Side-chain swaps in a nanobody against a Poribacteria Smr domain-containing protein

The target is an Smr domain-containing protein from a Poribacteria bacterium, and the sequence used may be a single domain of it. The site is a helical surface with an adjoining loop and nearby strands. All structures and binding effects described here are computed, and none has been measured.

Target sequence: MVKLDLHGVKHDKIHDTVEDFILCHDPPLEIITGNSGKMKQLVIEKLSEYDFQYRYKDWMNLGSLIIYETDDCQRSEG

Starting nanobody (VHH): QVQLVESGGGSVQAGGSLRLSCAASGSGFSSYLMGWYRQAPGKQRELVAAINSRGSIRYADFVKGRFTISRDNAKNTVYLQMNSLKPEDTAVYYCKAVREDEDYPNGFISYWGQGTQVTVSS

Predicted starting complex, target first:
């Protein structure tokens, strides 16, 4: 599963970095946001422009999102 | 480095069609994400369509089946077939190529074309 670590990426560059990542690679994908609510908001905003869903990797650690498609016609396993 | 040269823009009546082409120079085309973006006056640049190195395609919601992106790796070219054009589609259309930065696994290197004007009159 390809990972994007957003640690150290400035907030004004998040939308472009996430877009390039999710367009370059096929789900399932991991995006490491850390504990920043603003970082999570920016990532989720960009994801909402596409037919993607997300979940937190771990309910005890909300610092990583797992990205997957809403429809299995594109990918049958994650 | 990659150079992108766009063609096929112009003026058309609403309901018409245009086909944009973007020829890439340099090596590695088959491994790139290729995309079309557009920018209308006073608006931010926005994604229209993208096709990755594996052939997976994404369209913006406003496309609604009217446009088709395709790539021809043998010709180092990406295309955008635009049908049922509306005045709202009037914009400068840009070709974009994206590769991963070999020195930074989370970094991307982007190349942009010069842009080609599409004007749709009612």
């Amino acid at each position: 599963m390809v990972k994007l670590d957003l640690h150290g990426v400035k907030h004004d560059k998040i939308h472009d970095t996430v877009e390039d990542f999710i367009l370059c690679h096929d789900p399932p994908l991991e995006i490491i946001t850390g504990n920043s609510g603003k970082m999570k908001q920016l990532v989720i905003e960009k994801l909402s422009e596409y037919d993607f869903q997300y979940r937190y990797k771990d309910w005890m650690n909300l610092g990583s999102l797992i990205i997957y498609e809403t429809d299995d016609c594109q990918r049958s396993e994650g | 480095q990659v150079q992108l040269v766009e063609s096929g823009g112009g003026s058309v009546q609403a309901g018409g069609s245009l086909r944009l082409s973007c020829a890439a120079s340099g090596s590695g085309f088959s491994s790139y994400l290729m995309g079309w973006y557009r920018q209308a006056p006073g608006k931010q640049r926005e994604l229209v369509a993208a096709i990755n190195s594996r052939g997976s395609i994404r369209y913006a919601d406003f496309v609604k089946g009217r446009f088709t992106i395709s790539r021809d790796n043998a010709k180092n070219t990406v295309y955008l077939q635009m049908n049922s054009l509306k005045p709202e589609d009037t914009a400068v259309y840009y070709c974009k190529a994206v590769r991963e930065d070999e020195d930074y696994p989370n970094g991307f290197i982007s190349y942009w074309g010069q842009g080609t004007q599409v004007t749709v009159s009612s």

Numbering runs sequentially along each chain and follows no antibody scheme. On the target, Phe21, Leu23, Cys24, Tyr50 and Phe52 offer largely nonpolar surface, bordered by His25 and the acidic Glu19, Asp20, Asp26 and Glu69. Every swap is in the binder, and each mutant is built from and compared with the incumbent, the best design so far.

The first mutant has phenylalanine in place of Leu33 in CDR1 and asparagine in place of Val98 in CDR3. Leu33 lies against the target's Leu23 and Cys24, and Val98 against its Asp20 and Cys24. When these swaps enter the starting design, predicted binding is weakened. No reliable pose emerges; a rigid ring and a polar amide may fit poorly around the target's Cys24.

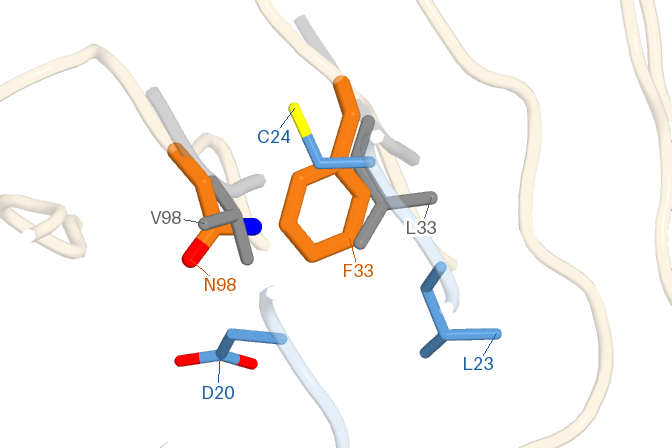
Phenylalanine in place of Leu33 and asparagine in place of Val98 near the target's Asp20, Leu23 and Cys24, with old side chains gray, new ones orange and target residues blue. Each close-up shows one of several predicted models, with close polar atoms joined by dashes; a bond that most other predictions lack is treated as absent in the text.

In CDR2, proline goes in place of Ala50, which touches the target's Leu23, and lysine in place of Arg58, which meets its Leu23 and Phe52 and forms a salt bridge with Glu69. Once both are introduced, the nanobody becomes a weaker predicted binder. Pro50 keeps its contact, Lys58 reaches the target's Tyr50, Phe52 and Glu69, and binder Phe108 gains Thr17. However, both Lys58 and framework Leu47 lose the target's Leu23, whose poorer burial may explain the decline.

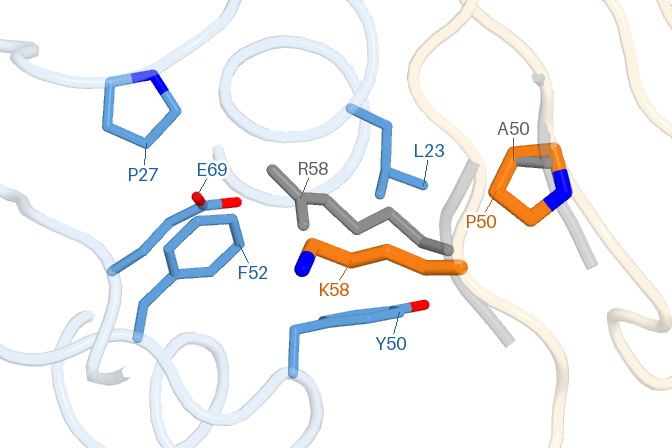
Lysine in place of Arg58 and proline in place of Ala50, with the target's Leu23, Tyr50, Phe52 and Glu69.

Another mutant carries tryptophan in place of Arg58, glutamine in place of Phe108 and phenylalanine in place of Ser110. In CDR3, Phe108 covers the target's Asp20, Phe21 and Cys24, while Ser110 only grazes Asp20. In this mutant, the modelled interaction is greatly weakened. Its placement is uncertain, but losing both Arg58's charge and Phe108's nonpolar ring is a plausible cause.

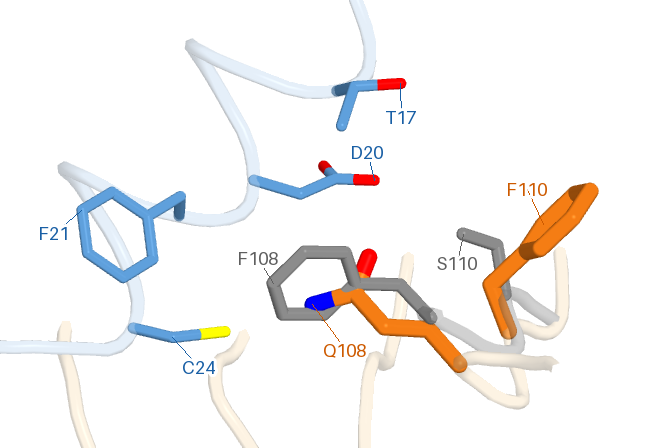
Glutamine in place of Phe108 and phenylalanine in place of Ser110, laid onto the earlier pose near the target's Asp20, Phe21 and Cys24.

Asparagine in place of Leu33 is paired with proline in place of Phe108, changing two residues that touch the target's Cys24. When they are introduced, computed binding is weakened. The complex cannot be modelled with confidence. Both swaps remove nonpolar surface, which probably matters over this patch.

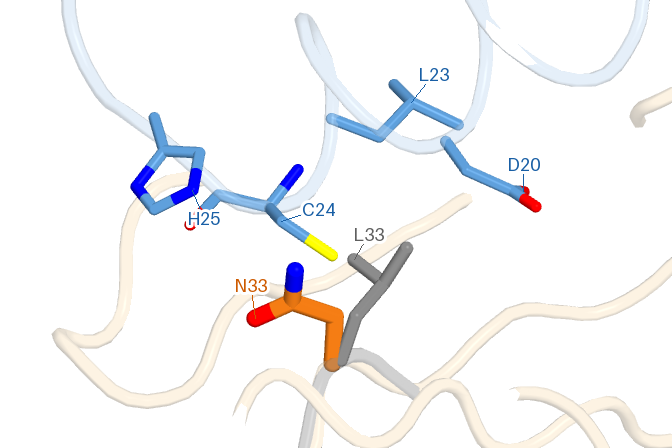
Asparagine in place of Leu33, laid onto the earlier pose beside the target's Leu23 and Cys24.

Methionine in place of Leu33 comes with histidine in place of Asn52 and threonine in place of Asn106. Asn52, in CDR2, touches the target's Cys24 and hydrogen-bonds to its Asp26; Asn106, in CDR3, rests on its Leu4. Once these are made, the nanobody is expected to be a much weaker binder. There is no dependable pose. Histidine may be too bulky for the amide's position, though no swap is tested alone.

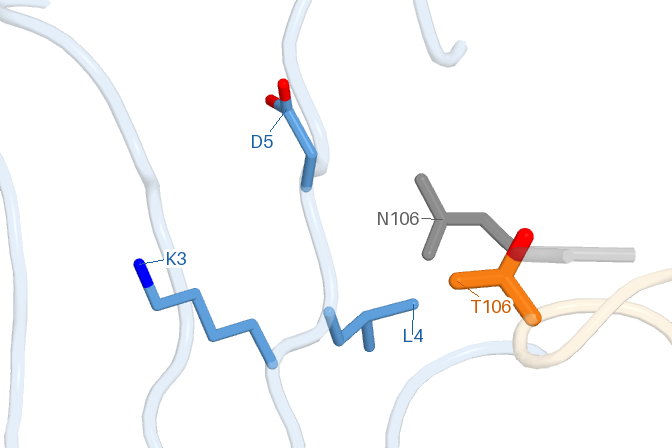
Threonine in place of Asn106, with the target's Lys3, Leu4 and Asp5.

Isoleucine in place of Asn52, a partner of the target's Asp26, is combined with histidine in place of Ser110, at the edge of its Asp20. In this mutant, the predicted interaction is severely weakened, and no credible pose remains. Isoleucine's side chain cannot donate a hydrogen bond, so the aspartate may lose a partner.

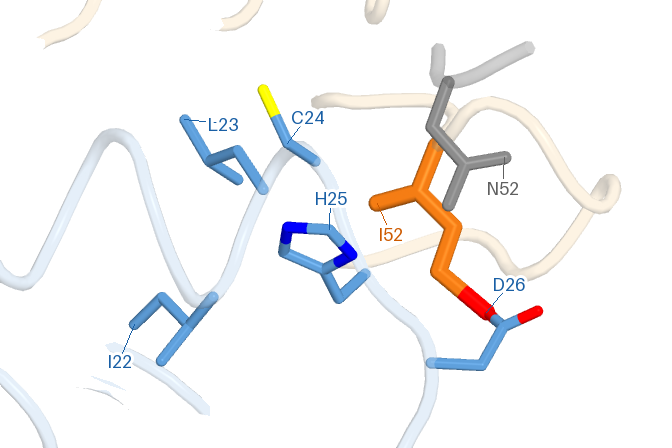
Isoleucine in place of Asn52, with the target's Cys24, His25 and Asp26.

The next mutant has threonine in place of Ser56, serine in place of Asn106 and methionine in place of Phe108. Ser56, in CDR2, hydrogen-bonds to the target's Asp26, Asn106 touches its Leu4, and Phe108 covers its Asp20, Phe21 and Cys24. When these are introduced, predicted binding is improved, and this mutant becomes the incumbent.

Thr56 keeps the hydrogen bond and also packs against Asp26. Ser106 only brushes the target, while Met108 lies on its Thr17, Asp20 and Phe21. Binder Asn52 gains a hydrogen bond to the Cys24 backbone. Threonine's extra methyl group and methionine's flexibility may give a closer fit, but the credit cannot be divided.

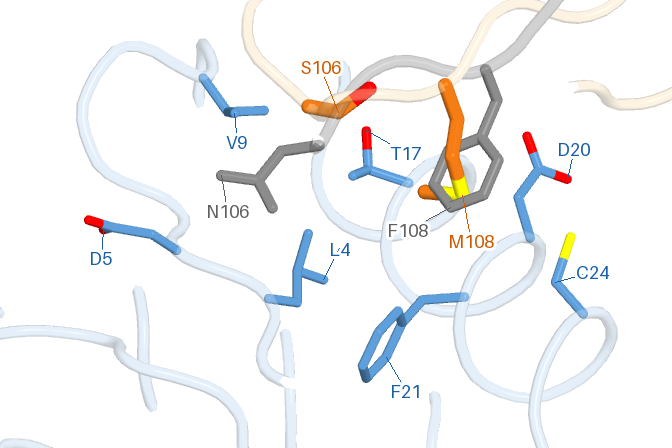
Methionine in place of Phe108 and serine in place of Asn106, with the target's Leu4, Thr17, Asp20, Phe21 and Cys24.

On this new background, histidine goes in place of Lys96, the CDR3 residue salt-bridged to the target's Asp20, and arginine in place of Met108, which lies on its Thr17, Asp20 and Phe21. Once both are present, the nanobody becomes a far weaker binder in the model. Its pose is unresolved. Histidine is shorter than lysine and mostly neutral, and arginine probably brings charge too near the target's Phe21.

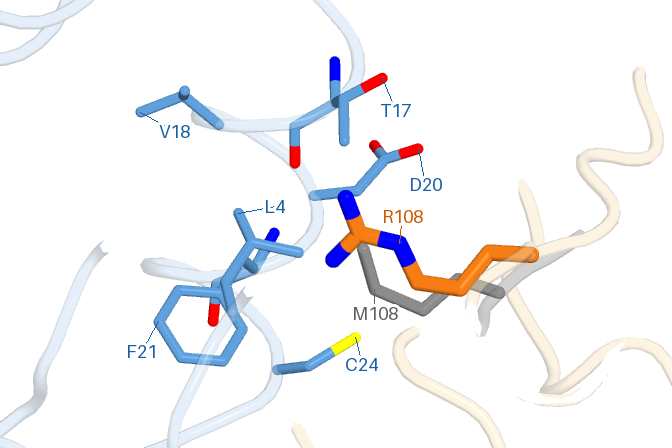
Arginine in place of Met108, laid onto the earlier pose near the target's Thr17, Asp20 and Phe21.

Phenylalanine in place of Arg58, which in this incumbent touches the target's Leu23 and Phe52, accompanies alanine in place of Met108 and glutamate in place of Ser110, both near its Asp20. In this mutant, the computed interaction is greatly weakened. No trustworthy pose is obtained. Alanine may leave the target's Phe21 uncovered, and glutamate could repel Asp20.

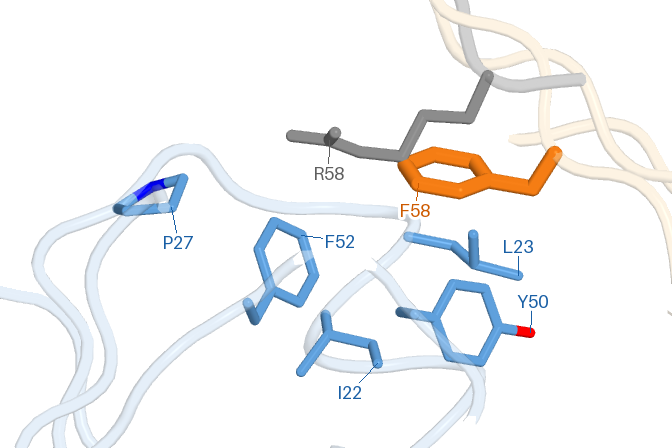
Phenylalanine in place of Arg58, with the target's Leu23, Tyr50 and Phe52.

Aspartate in place of Asn52 and glycine in place of Arg54 join tryptophan in place of Met108. Asn52 bonds to the target's Cys24 and Asp26, Arg54 of CDR2 skims Asp26, and Met108 sits over Phe21. When these enter the incumbent, predicted binding falls sharply, leaving no convincing pose. CDR2 becomes more negative beside an acidic target residue, a likely penalty, and tryptophan may be too large.

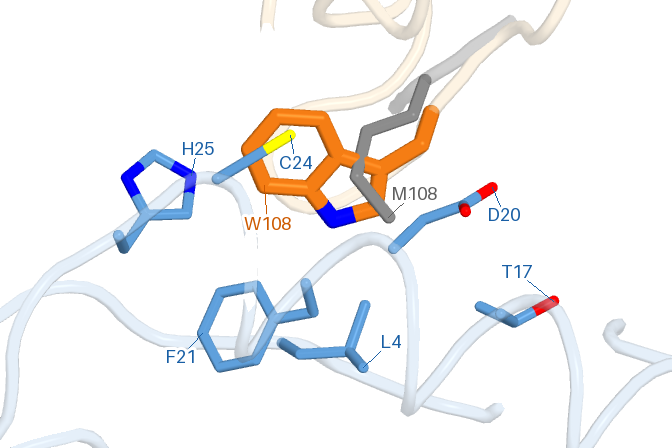
Tryptophan in place of Met108, laid onto the earlier pose near the target's Asp20, Phe21 and Cys24.

Valine goes in place of Leu33, on the target's Leu23 and Cys24, and arginine in place of Thr56, on its Asp26. Once both are introduced, the nanobody becomes a much weaker predicted binder. Val33 keeps its partners, Arg56 forms salt bridges with the target's Asp26 and Glu69, and CDR3 adds contacts with Cys24 and His25. Yet binder Asn52 loses Cys24, and Arg58 loses Leu23. The new charge pairs apparently do not make up for the disturbed packing.

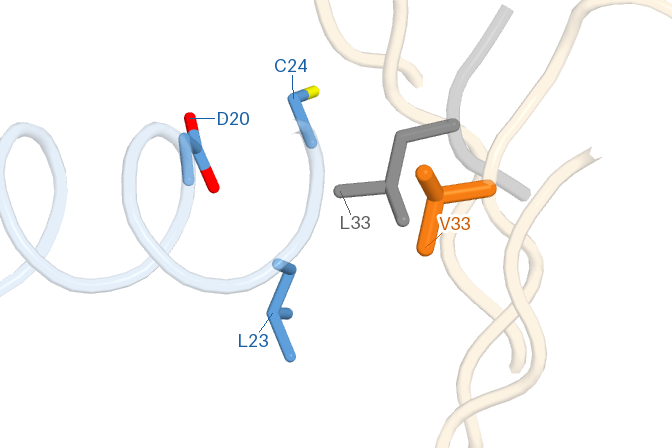
Valine in place of Leu33, with the target's Asp20, Leu23 and Cys24.

Valine in place of Ala50, on the target's Leu23, is tried with isoleucine in place of Glu100, a CDR3 residue now in only faint contact with its His25. In this mutant, the modelled interaction is greatly weakened. Val50 still meets Leu23, and Ile100 packs against Cys24 and His25. However, framework Tyr37 loses its hydrogen bond to the target's Glu19, Leu47 leaves Tyr50, and Asn52 loses its bond to the Cys24 backbone. The added nonpolar bulk may shift the whole binding face.

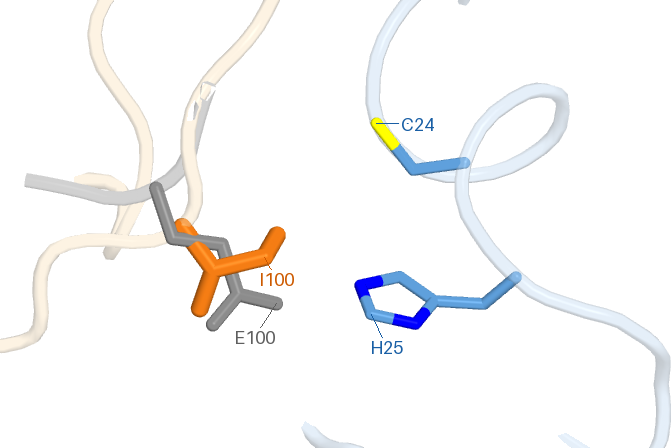
Isoleucine in place of Glu100, with the target's Cys24 and His25.

Phenylalanine in place of Leu33 returns, with histidine in place of Arg54 and methionine in place of Arg58. Leu33 and Arg58 share the target's Leu23, and Arg54 lies at the fringe of its Asp26. When these are introduced, expected binding is severely weakened. The binder cannot be placed reliably. Removing two positive charges opposite an acidic region may contribute, as may the ring at position 33.

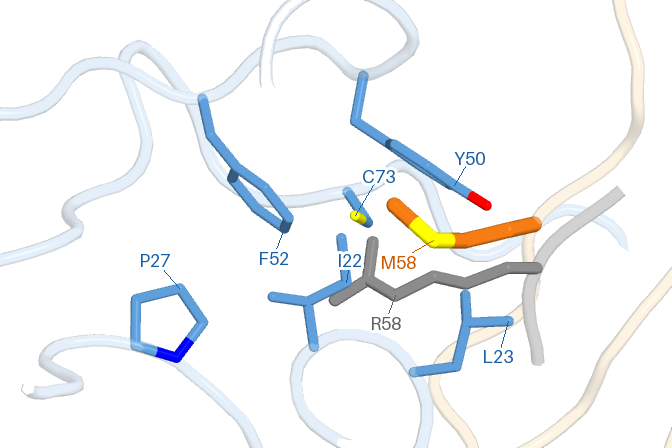
Methionine in place of Arg58, with the target's Leu23, Tyr50 and Phe52.

Valine in place of Leu33 is next paired with proline in place of Val98, both old residues touching the target's Cys24. Once they are made, the nanobody becomes a far weaker binder by prediction. Both positions keep their partners, binder Met108 gains Cys24, and Ser110 hydrogen-bonds to Asp20. Asn52 again loses Cys24, as in the other valine mutant at position 33, suggesting that this shorter side chain changes how CDR2 sits. Proline may also strain CDR3.

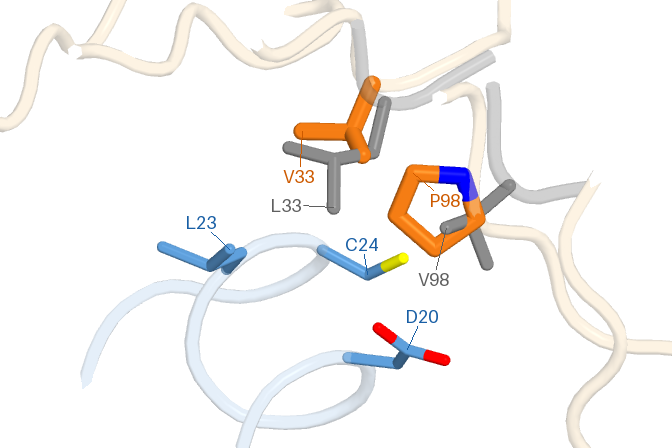
Valine in place of Leu33 and proline in place of Val98, with the target's Asp20, Leu23 and Cys24.

A further mutant has histidine in place of Thr56, isoleucine in place of Val98 and asparagine in place of Pro105. Thr56 contacts the target's Asp26, Val98 its Asp20 and Cys24, and Pro105 in CDR3 lightly brushes Asp5, Gly8 and Val9. In this mutant, the predicted interaction is greatly weakened. His56 hydrogen-bonds to Asp26 and Glu69, Ile98 keeps valine's partners, Asn105 makes no lasting contact, and Arg54 bonds to the Cys24 backbone. These contacts do not explain the loss.

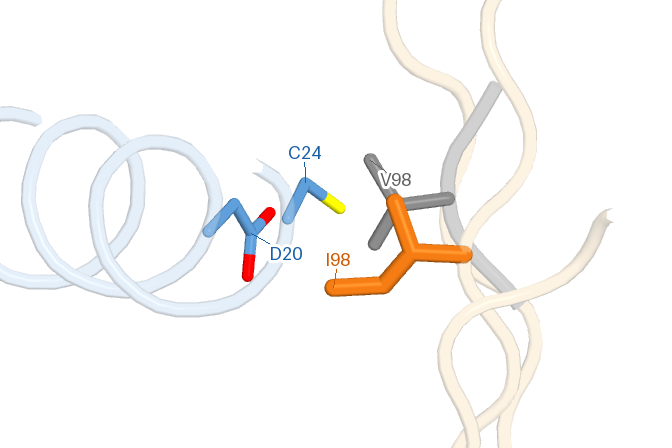
Isoleucine in place of Val98, with the target's Asp20 and Cys24.

Methionine in place of Leu33, on the target's Leu23 and Cys24, is combined with proline in place of Glu102, a CDR3 residue with no stable target contact. When these enter the incumbent, computed binding is improved, and this mutant takes over. Met33 keeps the same partners, Pro102 has none, and Asn52 loses its bond to the Cys24 backbone, so the contacts give no clear reason. Methionine may fit better, or proline may stiffen the loop while removing a negative charge. Since Met33 also appears in an earlier, much weaker mutant, it does not guarantee a gain.

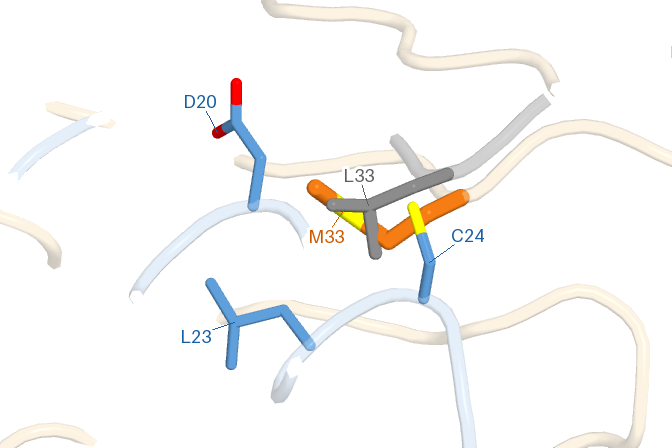
Methionine in place of Leu33, with the target's Asp20, Leu23 and Cys24.

Histidine in place of Thr56, on the target's Asp26, is now tried with methionine in place of Ser106, which grazes its Leu4 and Thr17. Once both are introduced, the nanobody becomes a much weaker modelled binder. His56 keeps both packing and hydrogen bonding with Asp26, and Met106 touches the target's Lys3. The contacts leave the cause unclear, although both histidine mutants at position 56 fare poorly.

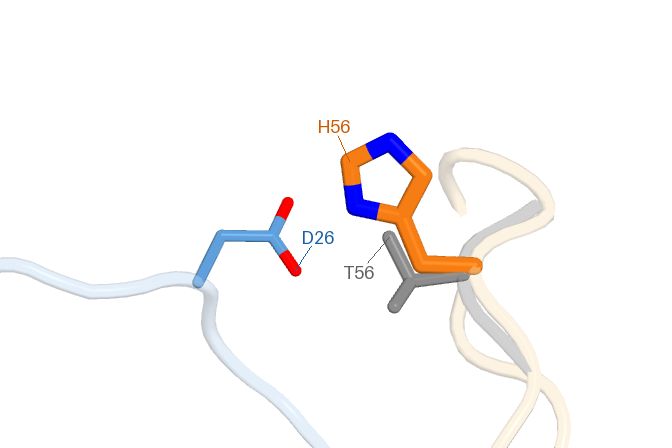
Histidine in place of Thr56, with the target's Asp26.

Isoleucine in place of Val98, on the target's Asp20 and Cys24, comes with phenylalanine in place of Met108, now on its Asp20 and Phe21. In this mutant, the expected interaction is severely weakened. Ile98 keeps its partners, Phe108 lies on Phe21, Cys24 and His25, and binder Tyr37 loses its bond to Glu19. Phenylalanine is accommodated in the starting design, so crowding between the two larger side chains is one possible cause.

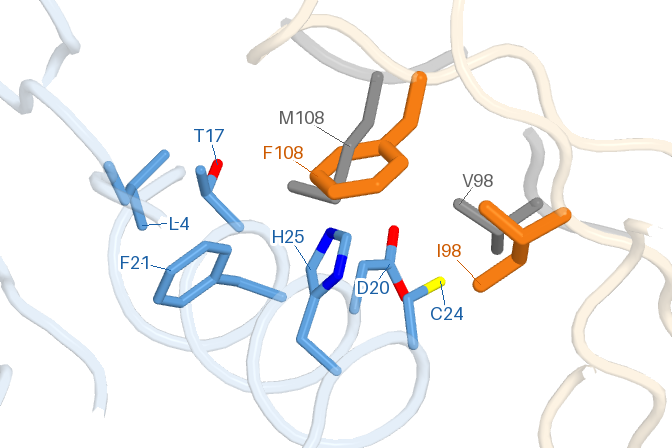
Phenylalanine in place of Met108 and isoleucine in place of Val98, with the target's Asp20, Phe21, Cys24 and His25.

Lysine in place of Ala50, arginine in place of Met108 and tryptophan in place of Ser110 alter residues beside the target's Leu23, Phe21 and Asp20, respectively. When these are introduced, predicted binding is greatly weakened, with no well-defined pose. Long charged side chains probably suit these nonpolar contacts poorly, despite the acidic residues nearby.

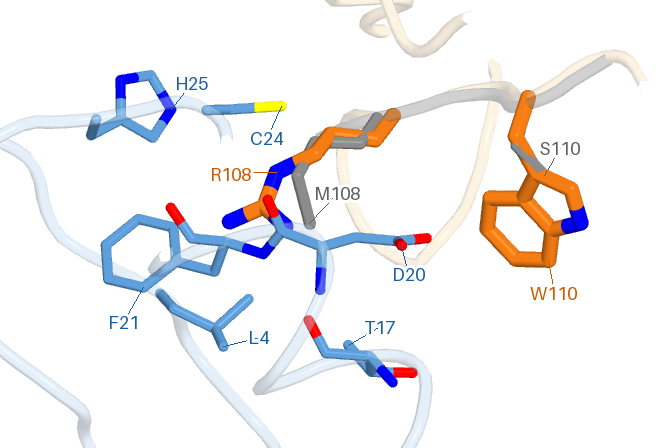
Arginine in place of Met108 and tryptophan in place of Ser110, laid onto the earlier pose near the target's Asp20, Phe21 and Cys24.

The best design overall carries Thr56, Ser106 and Met108 from one mutant and Met33 and Pro102 from another. It is predicted to bind far better than the starting nanobody, although its modelled interface is only moderately certain.

Final sequence: QVQLVESGGGSVQAGGSLRLSCAASGSGFSSYMMGWYRQAPGKQRELVAAINSRGTIRYADFVKGRFTISRDNAKNTVYLQMNSLKPEDTAVYYCKAVREDPDYPSGMISYWGQGTQVTVSS

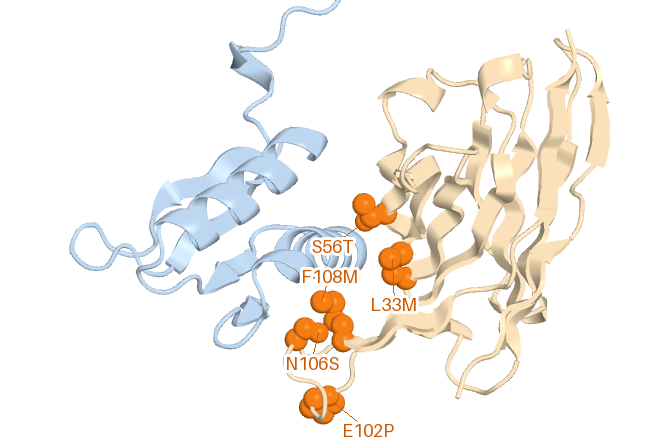
The final complex, with the target pale blue, the binder pale orange and side chains that differ from the start as orange spheres.

The predictions favor close nonpolar cover of the target's Phe21, Leu23 and Cys24. The binder supplies it with flexible methionines at positions 33 and 108, small Ala50 and compact Val98, while Leu47 and Arg58 extend the packing to the target's Tyr50 and Phe52. Around this center, they favor hydrogen-bond donors and positive charges facing the acids: binder Tyr37 to Glu19, Lys96 to Asp20, Arg58 to Glu69, and Asn52, Thr56 and a salt-bridging Arg54 to Asp26. At the edge, binder Glu100 rests on His25, and small serines remain at positions 106 and 110.

The predictions disfavor mutants with charge at binder positions 50 or 108, extra bulk at 50, 56, 98 or 110, valine or phenylalanine at 33, or replacements for Asn52, Arg58 or Lys96. Because swaps always come in groups, these are tendencies and not isolated effects. Added salt bridges or hydrogen bonds do not by themselves ensure better predicted binding, and appear to matter less than preserving the fit around the target's Leu23 and Cys24.